# Tuning a minibinder against a ribosomal protein acetyltransferase

The surface in question belonged to [ribosomal protein bS18]-alanine N-acetyltransferase from Acetobacteraceae. An 80-residue helical minibinder covered a stretch of helix, several strands and the loops around them. Every structure and outcome here came from computation, so each effect is plausible but unverified.

Target sequence: MTLSPRPAGAQATLLAHIHARAFPPTHRWDAQAMQALLDMPGVCVVMAAGDAPGFIMARTLFDEAEILTFAVDPAWQRRGIGRDLLARCTRQVGEAGARTLFLEVAMDNVPAMGLYRANGFAQAGIRRHYYPDGMDACVMRRVI

Starting binder: MSVKEEWVKRIDEALKQLPPVYQRAAARDLEKAKELVMNSDDPEEVAKYLIEIVKSFPNEEPFKELLDKYKKQFGLEYLN

Structure prediction before any mutation:
Amino acid sequence: MTLSPRPAGAQATLLAHIHARAFPPTHRWDAQAMQALLDMPGVCVVMAAGDAPGFIMARTLFDEAEILTFAVDPAWQRRGIGRDLLARCTRQVGEAGARTLFLEVAMDNVPAMGLYRANGFAQAGIRRHYYPDGMDACVMRRVI
Amino acid sequence: MSVKEEWVKRIDEALKQLPPVYQRAAARDLEKAKELVMNSDDPEEVAKYLIEIVKSFPNEEPFKELLDKYKKQFGLEYLN
Repeated sequence: MTLSPRPAGAQATLLAHIHARAFPPTHRWDAQAMQALLDMPGVCVVMAAGDAPGFIMARTLFDEAEILTFAVDPAWQRRGIGRDLLARCTRQVGEAGARTLFLEVAMDNVPAMGLYRANGFAQAGIRRHYYPDGMDACVMRRVI
Repeated sequence: MSVKEEWVKRIDEALKQLPPVYQRAAARDLEKAKELVMNSDDPEEVAKYLIEIVKSFPNEEPFKELLDKYKKQFGLEYLN
């Protein structure tokens, strides 16, 4: 079974490049995976402003949305890019009809959890052994 | 194990058969489907949600099989 029969385009390639700088090899999605996600109904991508290398990808189905991945190049972190991306993503999925927004974050990713709590997210659950390396995920939820 | 709990298990099993990126993309969808299975008294509501999941992943046989079996058990084959 294959993810997608069509070749990855320029956007998918760019997203994969940014993702590879933000995530360790065991968590990376390649350009073909990015293209498959971009082709799904309800998927949107918010790019960082001013050519900064960062993005959020989210998917809306009915009145719920989920952040599928959220990457900012490490050399560009702590400049407010993540906060801006999160705010703009929240508006965009809300305009698409979402009333709640979910995400999963590694249980040991304290800086990301801090960012999400500061932006209205609260823990809604845990998914055991969610990541390829066996790490649990904290499920976080925000009302829009 | 109750009928509802058996369907929750079948939903989890279907998810595990997908490529990893689709497991990630469908995770919230299937959590909602499991919530509907456990909390709804209307199998038609559940089936309609599963139909939308199949539309989102049209080449994924585990979801098609899950939907078909659900429809058959609850007499919902007329739904599209």

The binder's second helix made most of the contacts, with its third helix alongside. Each step tried one or more swaps on the running best, initially the starting binder.

## Step 1: Y22P, A27L and E31R

Following Y22P, A27L and E31R, predicted binding was far worse than the starting binder's. The model could not place the variant reliably. Y22 had lain against target L3, A36 and M40 and hydrogen-bonded to the L3 backbone, while A27 grazed target R127 and E31 formed a salt bridge with it. Proline could have distorted the helix, leucine crowded the site, or arginine repelled R127.

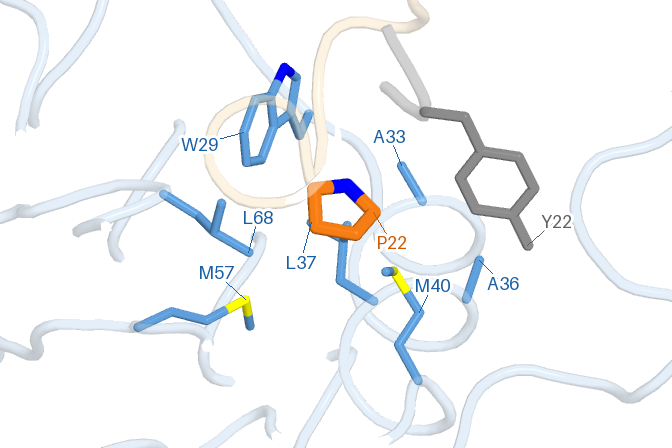
Y22P overlaid on the earlier complex near target A36, L37 and M40, with the old side chain gray, the new one orange and target residues blue. In every panel, a dashed line is a polar contact in that particular model; the discussion ignores those that don't recur across predictions.

## Step 2: F57E

What F57E produced was much weaker predicted binding, with no dependable placement. The phenylalanine, in a binder loop, had rested on target M40. Glutamate probably failed because it put a charge where an aromatic ring had covered a greasy side chain.

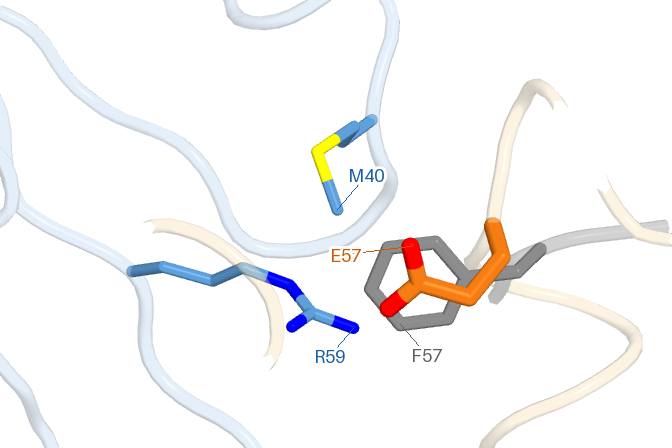
F57E beside target M40 and R59.

## Step 3: K32R

Carrying K32R, the binder was improved in predicted binding and became the running best. The lysine, on the second helix, had paired with target E64 alone. Arginine kept that salt bridge, lay against E64 and added a bridge to target D63. Its broad guanidinium group seemed well suited to spanning neighbouring carboxylates.

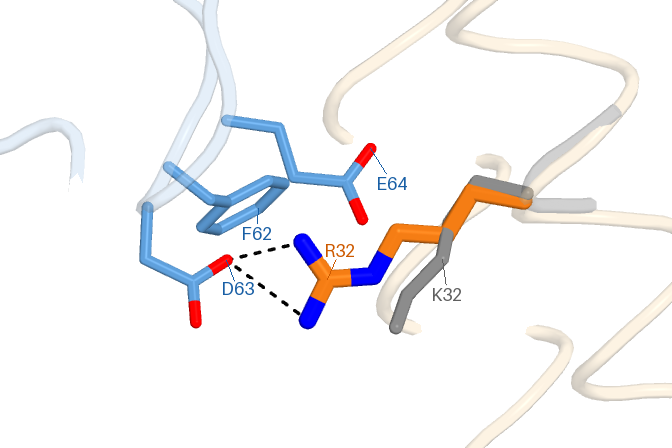
K32R with target F62, D63 and E64.

## Step 4: E44K, I53V and D68E

Following E44K, I53V and D68E, the target was predicted to be bound better, and all three were carried forward. None of the old residues had touched it steadily, and of the new ones only V53, on the third helix, brushed target L61. Binder V21 gained contact with target W29, while binder R24 lost a hydrogen bond to target Y130. These small shifts did not clearly explain the gain.

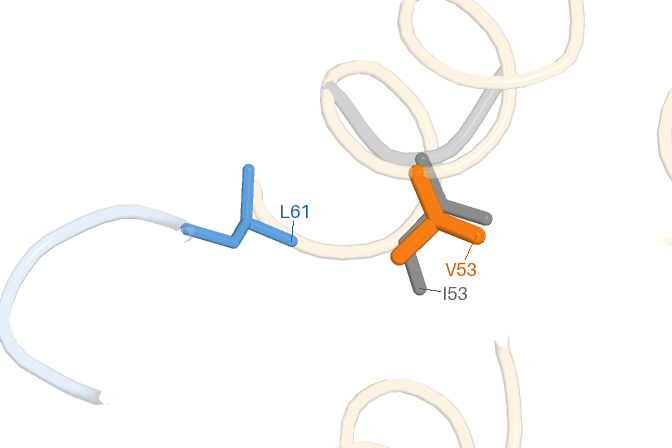
I53V near target L61.

## Step 5: R28Y and R32Y

R28Y with R32Y produced far weaker modelled binding and left the binder's position uncertain. R28 had formed a salt bridge with target E64 and lain across target E66 and F102, while R32 bridged D63 and E64. Tyrosines offered bulk but no positive charge, a likely mismatch for this acidic patch.

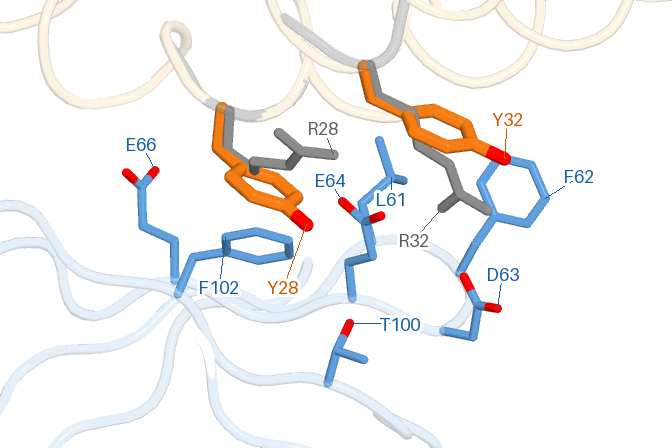
R28Y and R32Y overlaid on the earlier complex near target D63, E64, E66 and F102.

## Step 6: V21K and Y49Q

With V21K and Y49Q, the binder was badly impaired in predicted binding, and no trustworthy complex emerged. V21 had nestled among target L3, W29, A33 and L37, and Y49, on the third helix, had covered target L61 and F62. Both swaps brought polar groups to hydrophobic surfaces, so either could have been responsible.

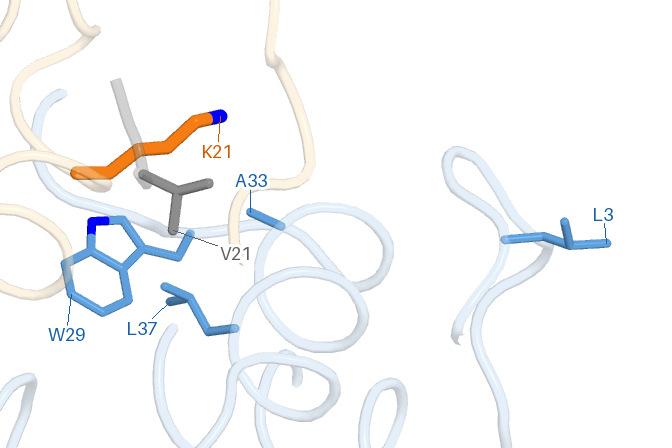
V21K among target L3, W29, A33 and L37.

## Step 7: E52M and E60L

After E52M and E60L, the target was expected to be bound far worse than by the running best. The model found no convincing arrangement. E52 had leaned on target F62, and E60, in a loop, on target M1. Hydrophobic replacements might have suited such partners, so the contacts did not explain the loss.

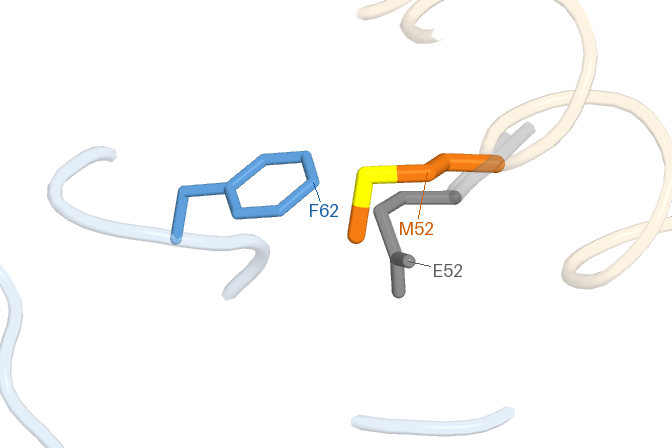
E52M next to target F62.

## Step 8: D29K and R32H

The result of D29K and R32H was much weaker computed binding, without a reliable docking position. D29 had formed a salt bridge with target R59 and touched target L61, so lysine would have set like charges together. Histidine, shorter than arginine and mostly neutral, was also unlikely to hold target D63 and E64.

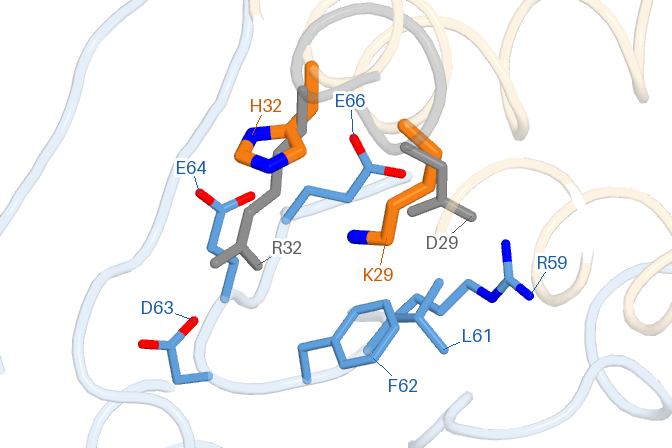
D29K and R32H facing target R59, L61, D63 and E64.

## Step 9: P19V

Carrying P19V, the binder was greatly impaired in predicted binding. The proline, in the loop before the second helix, had touched target M1 and L3, whereas valine reached only L3. Farther away, binder R24 lost its salt bridge to target E66, and R32 lost its bridge to D63 and its close fit against E64. Proline's rigidity may have helped set the helix in position.

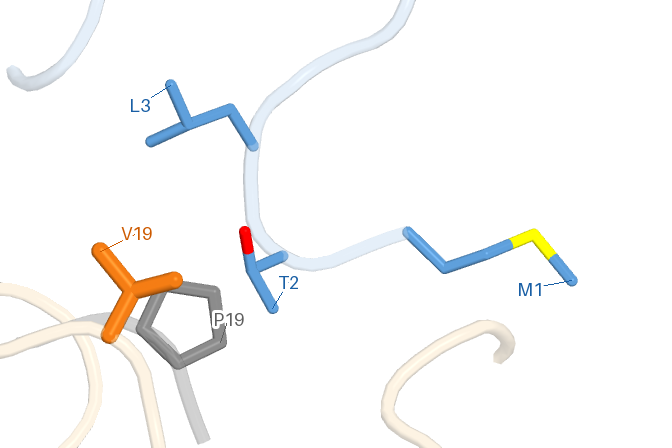
P19V beside target M1, T2 and L3.

## Step 10: V21T and S56Y

Following V21T and S56Y, modelled binding was far worse, and the binder could not be located with confidence. Threonine kept valine's shape but brought a hydroxyl to the hydrophobic pocket around target W29 and L37. Tyrosine replaced the small serine that had hydrogen-bonded to target R59. Either buried polarity or crowding could have done the damage.

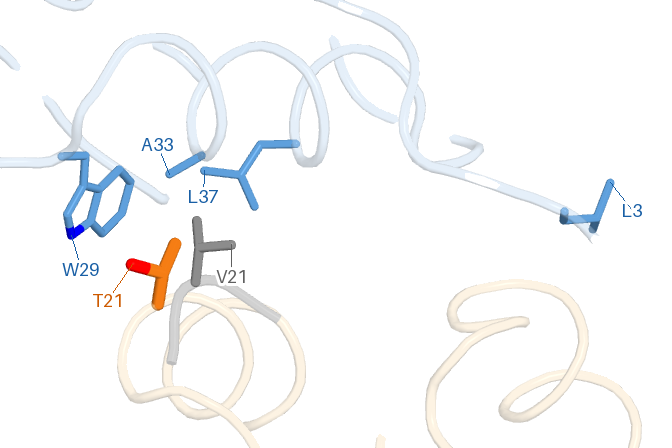
V21T with target L3, W29, A33 and L37.

## Step 11: Y22L, E31D and E60N

Y22L, E31D and E60N together produced weaker predicted binding. Leucine touched target L3 but gave up the tyrosine's contacts with A36 and M40. D31 kept the salt bridge to target R127 without lying against it, and N60 lost touch with target M1. Binder R24 regained bonds to target E104 and Y130, apparently too little to offset the reduced packing.

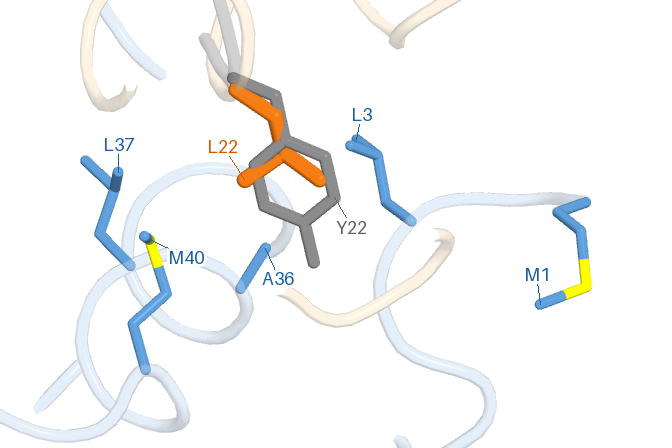
Y22L near target L3, A36 and M40.

## Step 12: R32I

With R32I, the binder was severely impaired in computed binding and had no well-defined position. Isoleucine could form neither of the arginine's salt bridges, to target D63 and E64. Made alone, this swap suggested that a hydrophobic side chain was a poor match for those acids.

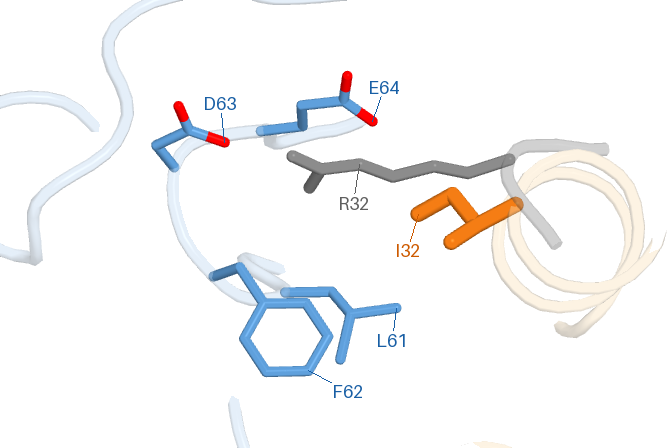
R32I facing target F62, D63 and E64.

## Step 13: R32Y

After R32Y, the target was predicted to be bound far worse, again with uncertain placement. A neutral ring evidently could not replace the charge pairing with target D63 and E64. This swap alone was therefore enough to account for step 5, leaving the effect of R28Y unknown.

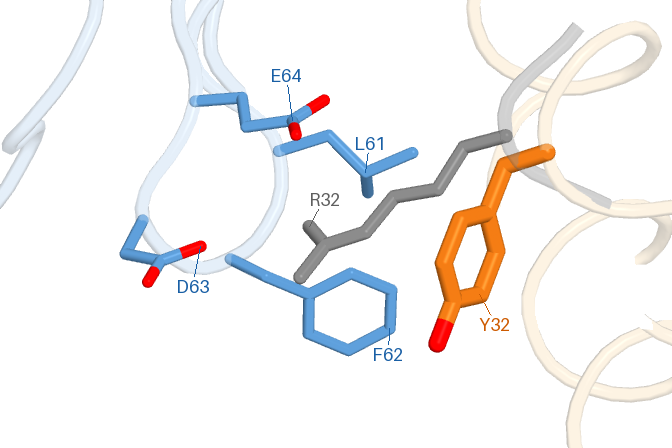
R32Y facing target F62, D63 and E64.

## Step 14: R10E and E61P

What R10E and E61P produced was tighter predicted binding, and both entered the running best. Position 10, on the first helix, stayed clear of the target, while the new loop proline just reached target T2, unlike the glutamate. Binder A25 gained a backbone hydrogen bond to target R59, although binder P19, V21 and D29 lost contact with target M1, L3 and L61, respectively. A stiffer loop may have helped, but neither swap was tried alone.

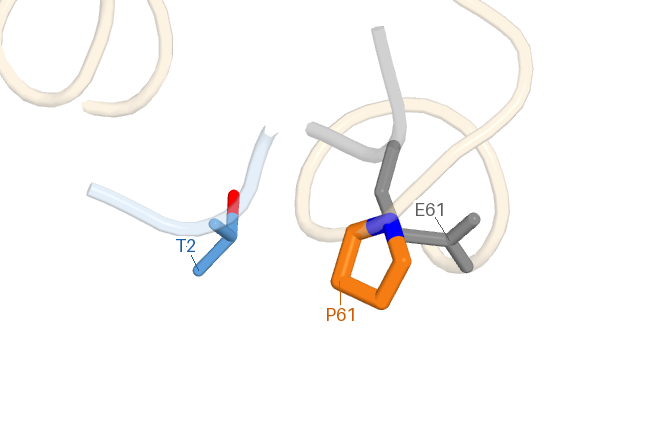
E61P near target T2, with the old binder overlaid on the new complex.

## Step 15: V3E, Y22F and Q73R

Carrying V3E, Y22F and Q73R, the binder fell far behind the running best in predicted binding. Positions 3 and 73 made no steady target contact before or after. Phenylalanine kept target A36 and M40 but traded L3 for L37. Binder D29 recovered target L61, but A25 lost its hydrogen bond to target R59, and binder E35 came close to target E64, a potentially repulsive pairing.

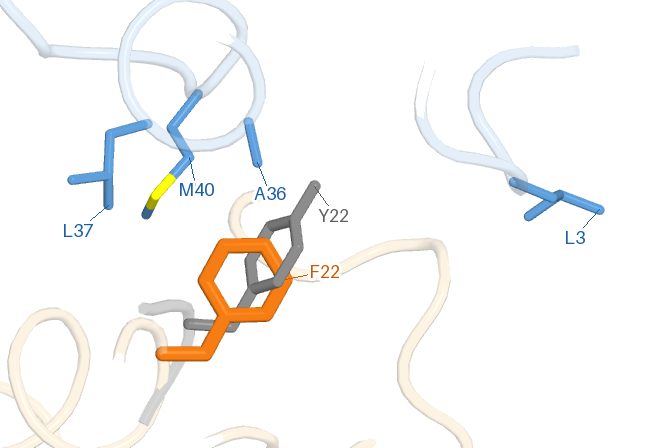
Y22F among target L3, A36, L37 and M40.

## Step 16: Y22F and L30R

Following Y22F and L30R, binding was expected to be far worse. Phenylalanine kept target L3, A36 and M40 and added L37, while neither residue at position 30 touched the target steadily. Binder E35 again approached target E64. The shared swap cast suspicion on losing the tyrosine hydroxyl, though L30R could equally have disturbed the binder's fold.

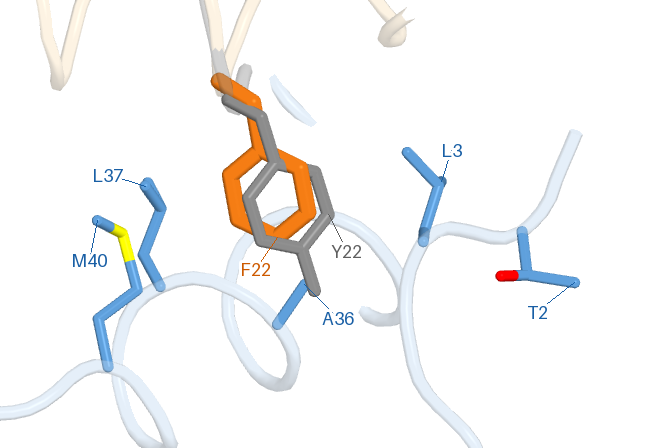
Y22F with target T2, L3, A36, L37 and M40.

## Step 17: R24L and E52L

R24L and E52L gave much weaker predicted binding and no credible complex. R24 had lain against target W29 and L68, paired with E66 and hydrogen-bonded to the I67 backbone. Leucine could supply neither polar interaction. E52L also changed the residue resting on target F62, so the blame could not be divided.

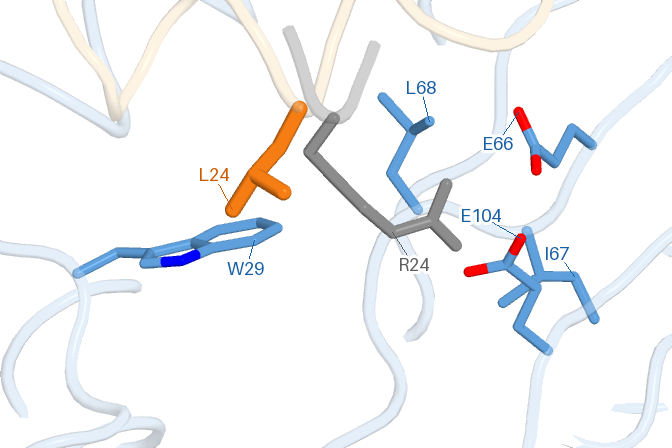
R24L overlaid on the earlier complex near target W29, E66, I67 and L68.

## What this target wants from a binder

The best design overall came from step 14 and carried R10E, K32R, E44K, I53V, E61P and D68E. It was predicted to bind far better than the starting binder, with a confidently modelled interface.

Final binder: MSVKEEWVKEIDEALKQLPPVYQRAAARDLERAKELVMNSDDPKEVAKYLIEVVKSFPNEPPFKELLEKYKKQFGLEYLN

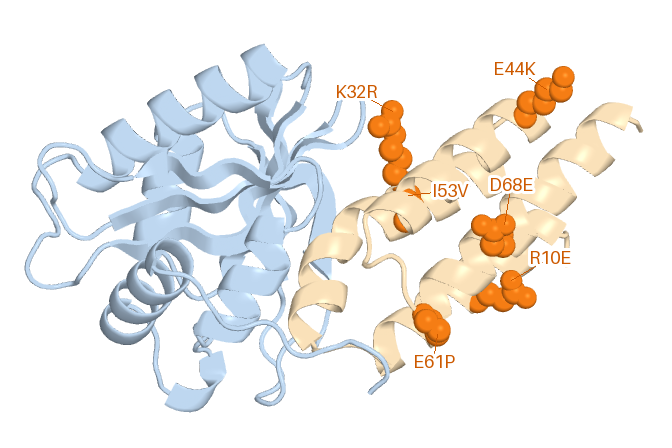
The final complex, with the target pale blue, the binder pale orange and side chains that differ from the start as orange spheres.

The predictions favored a second helix matched to both hydrophobic and charged patches. On the hydrophobic side, binder V21 fitted target W29, A33 and L37, while Y22 and the loop residue F57 covered target M40. On the charged side, binder R24, R28 and R32 met target E66, E64 and D63, and binder D29 and E31 paired with target R59 and R127. From the third helix, Y49 and E52 covered target F62, and the small S56 hydrogen-bonded to target R59.

Single swaps gave the firmest guidance, favoring arginine at 32, phenylalanine over glutamate at 57 and proline over valine at 19. Combined swaps argued more tentatively for keeping tyrosine at 22 and glutamate at 52. Overall, the predictions favored avoiding polar groups against the hydrophobic patches, neutral replacements for the arginines, and like charges facing each other across the interface.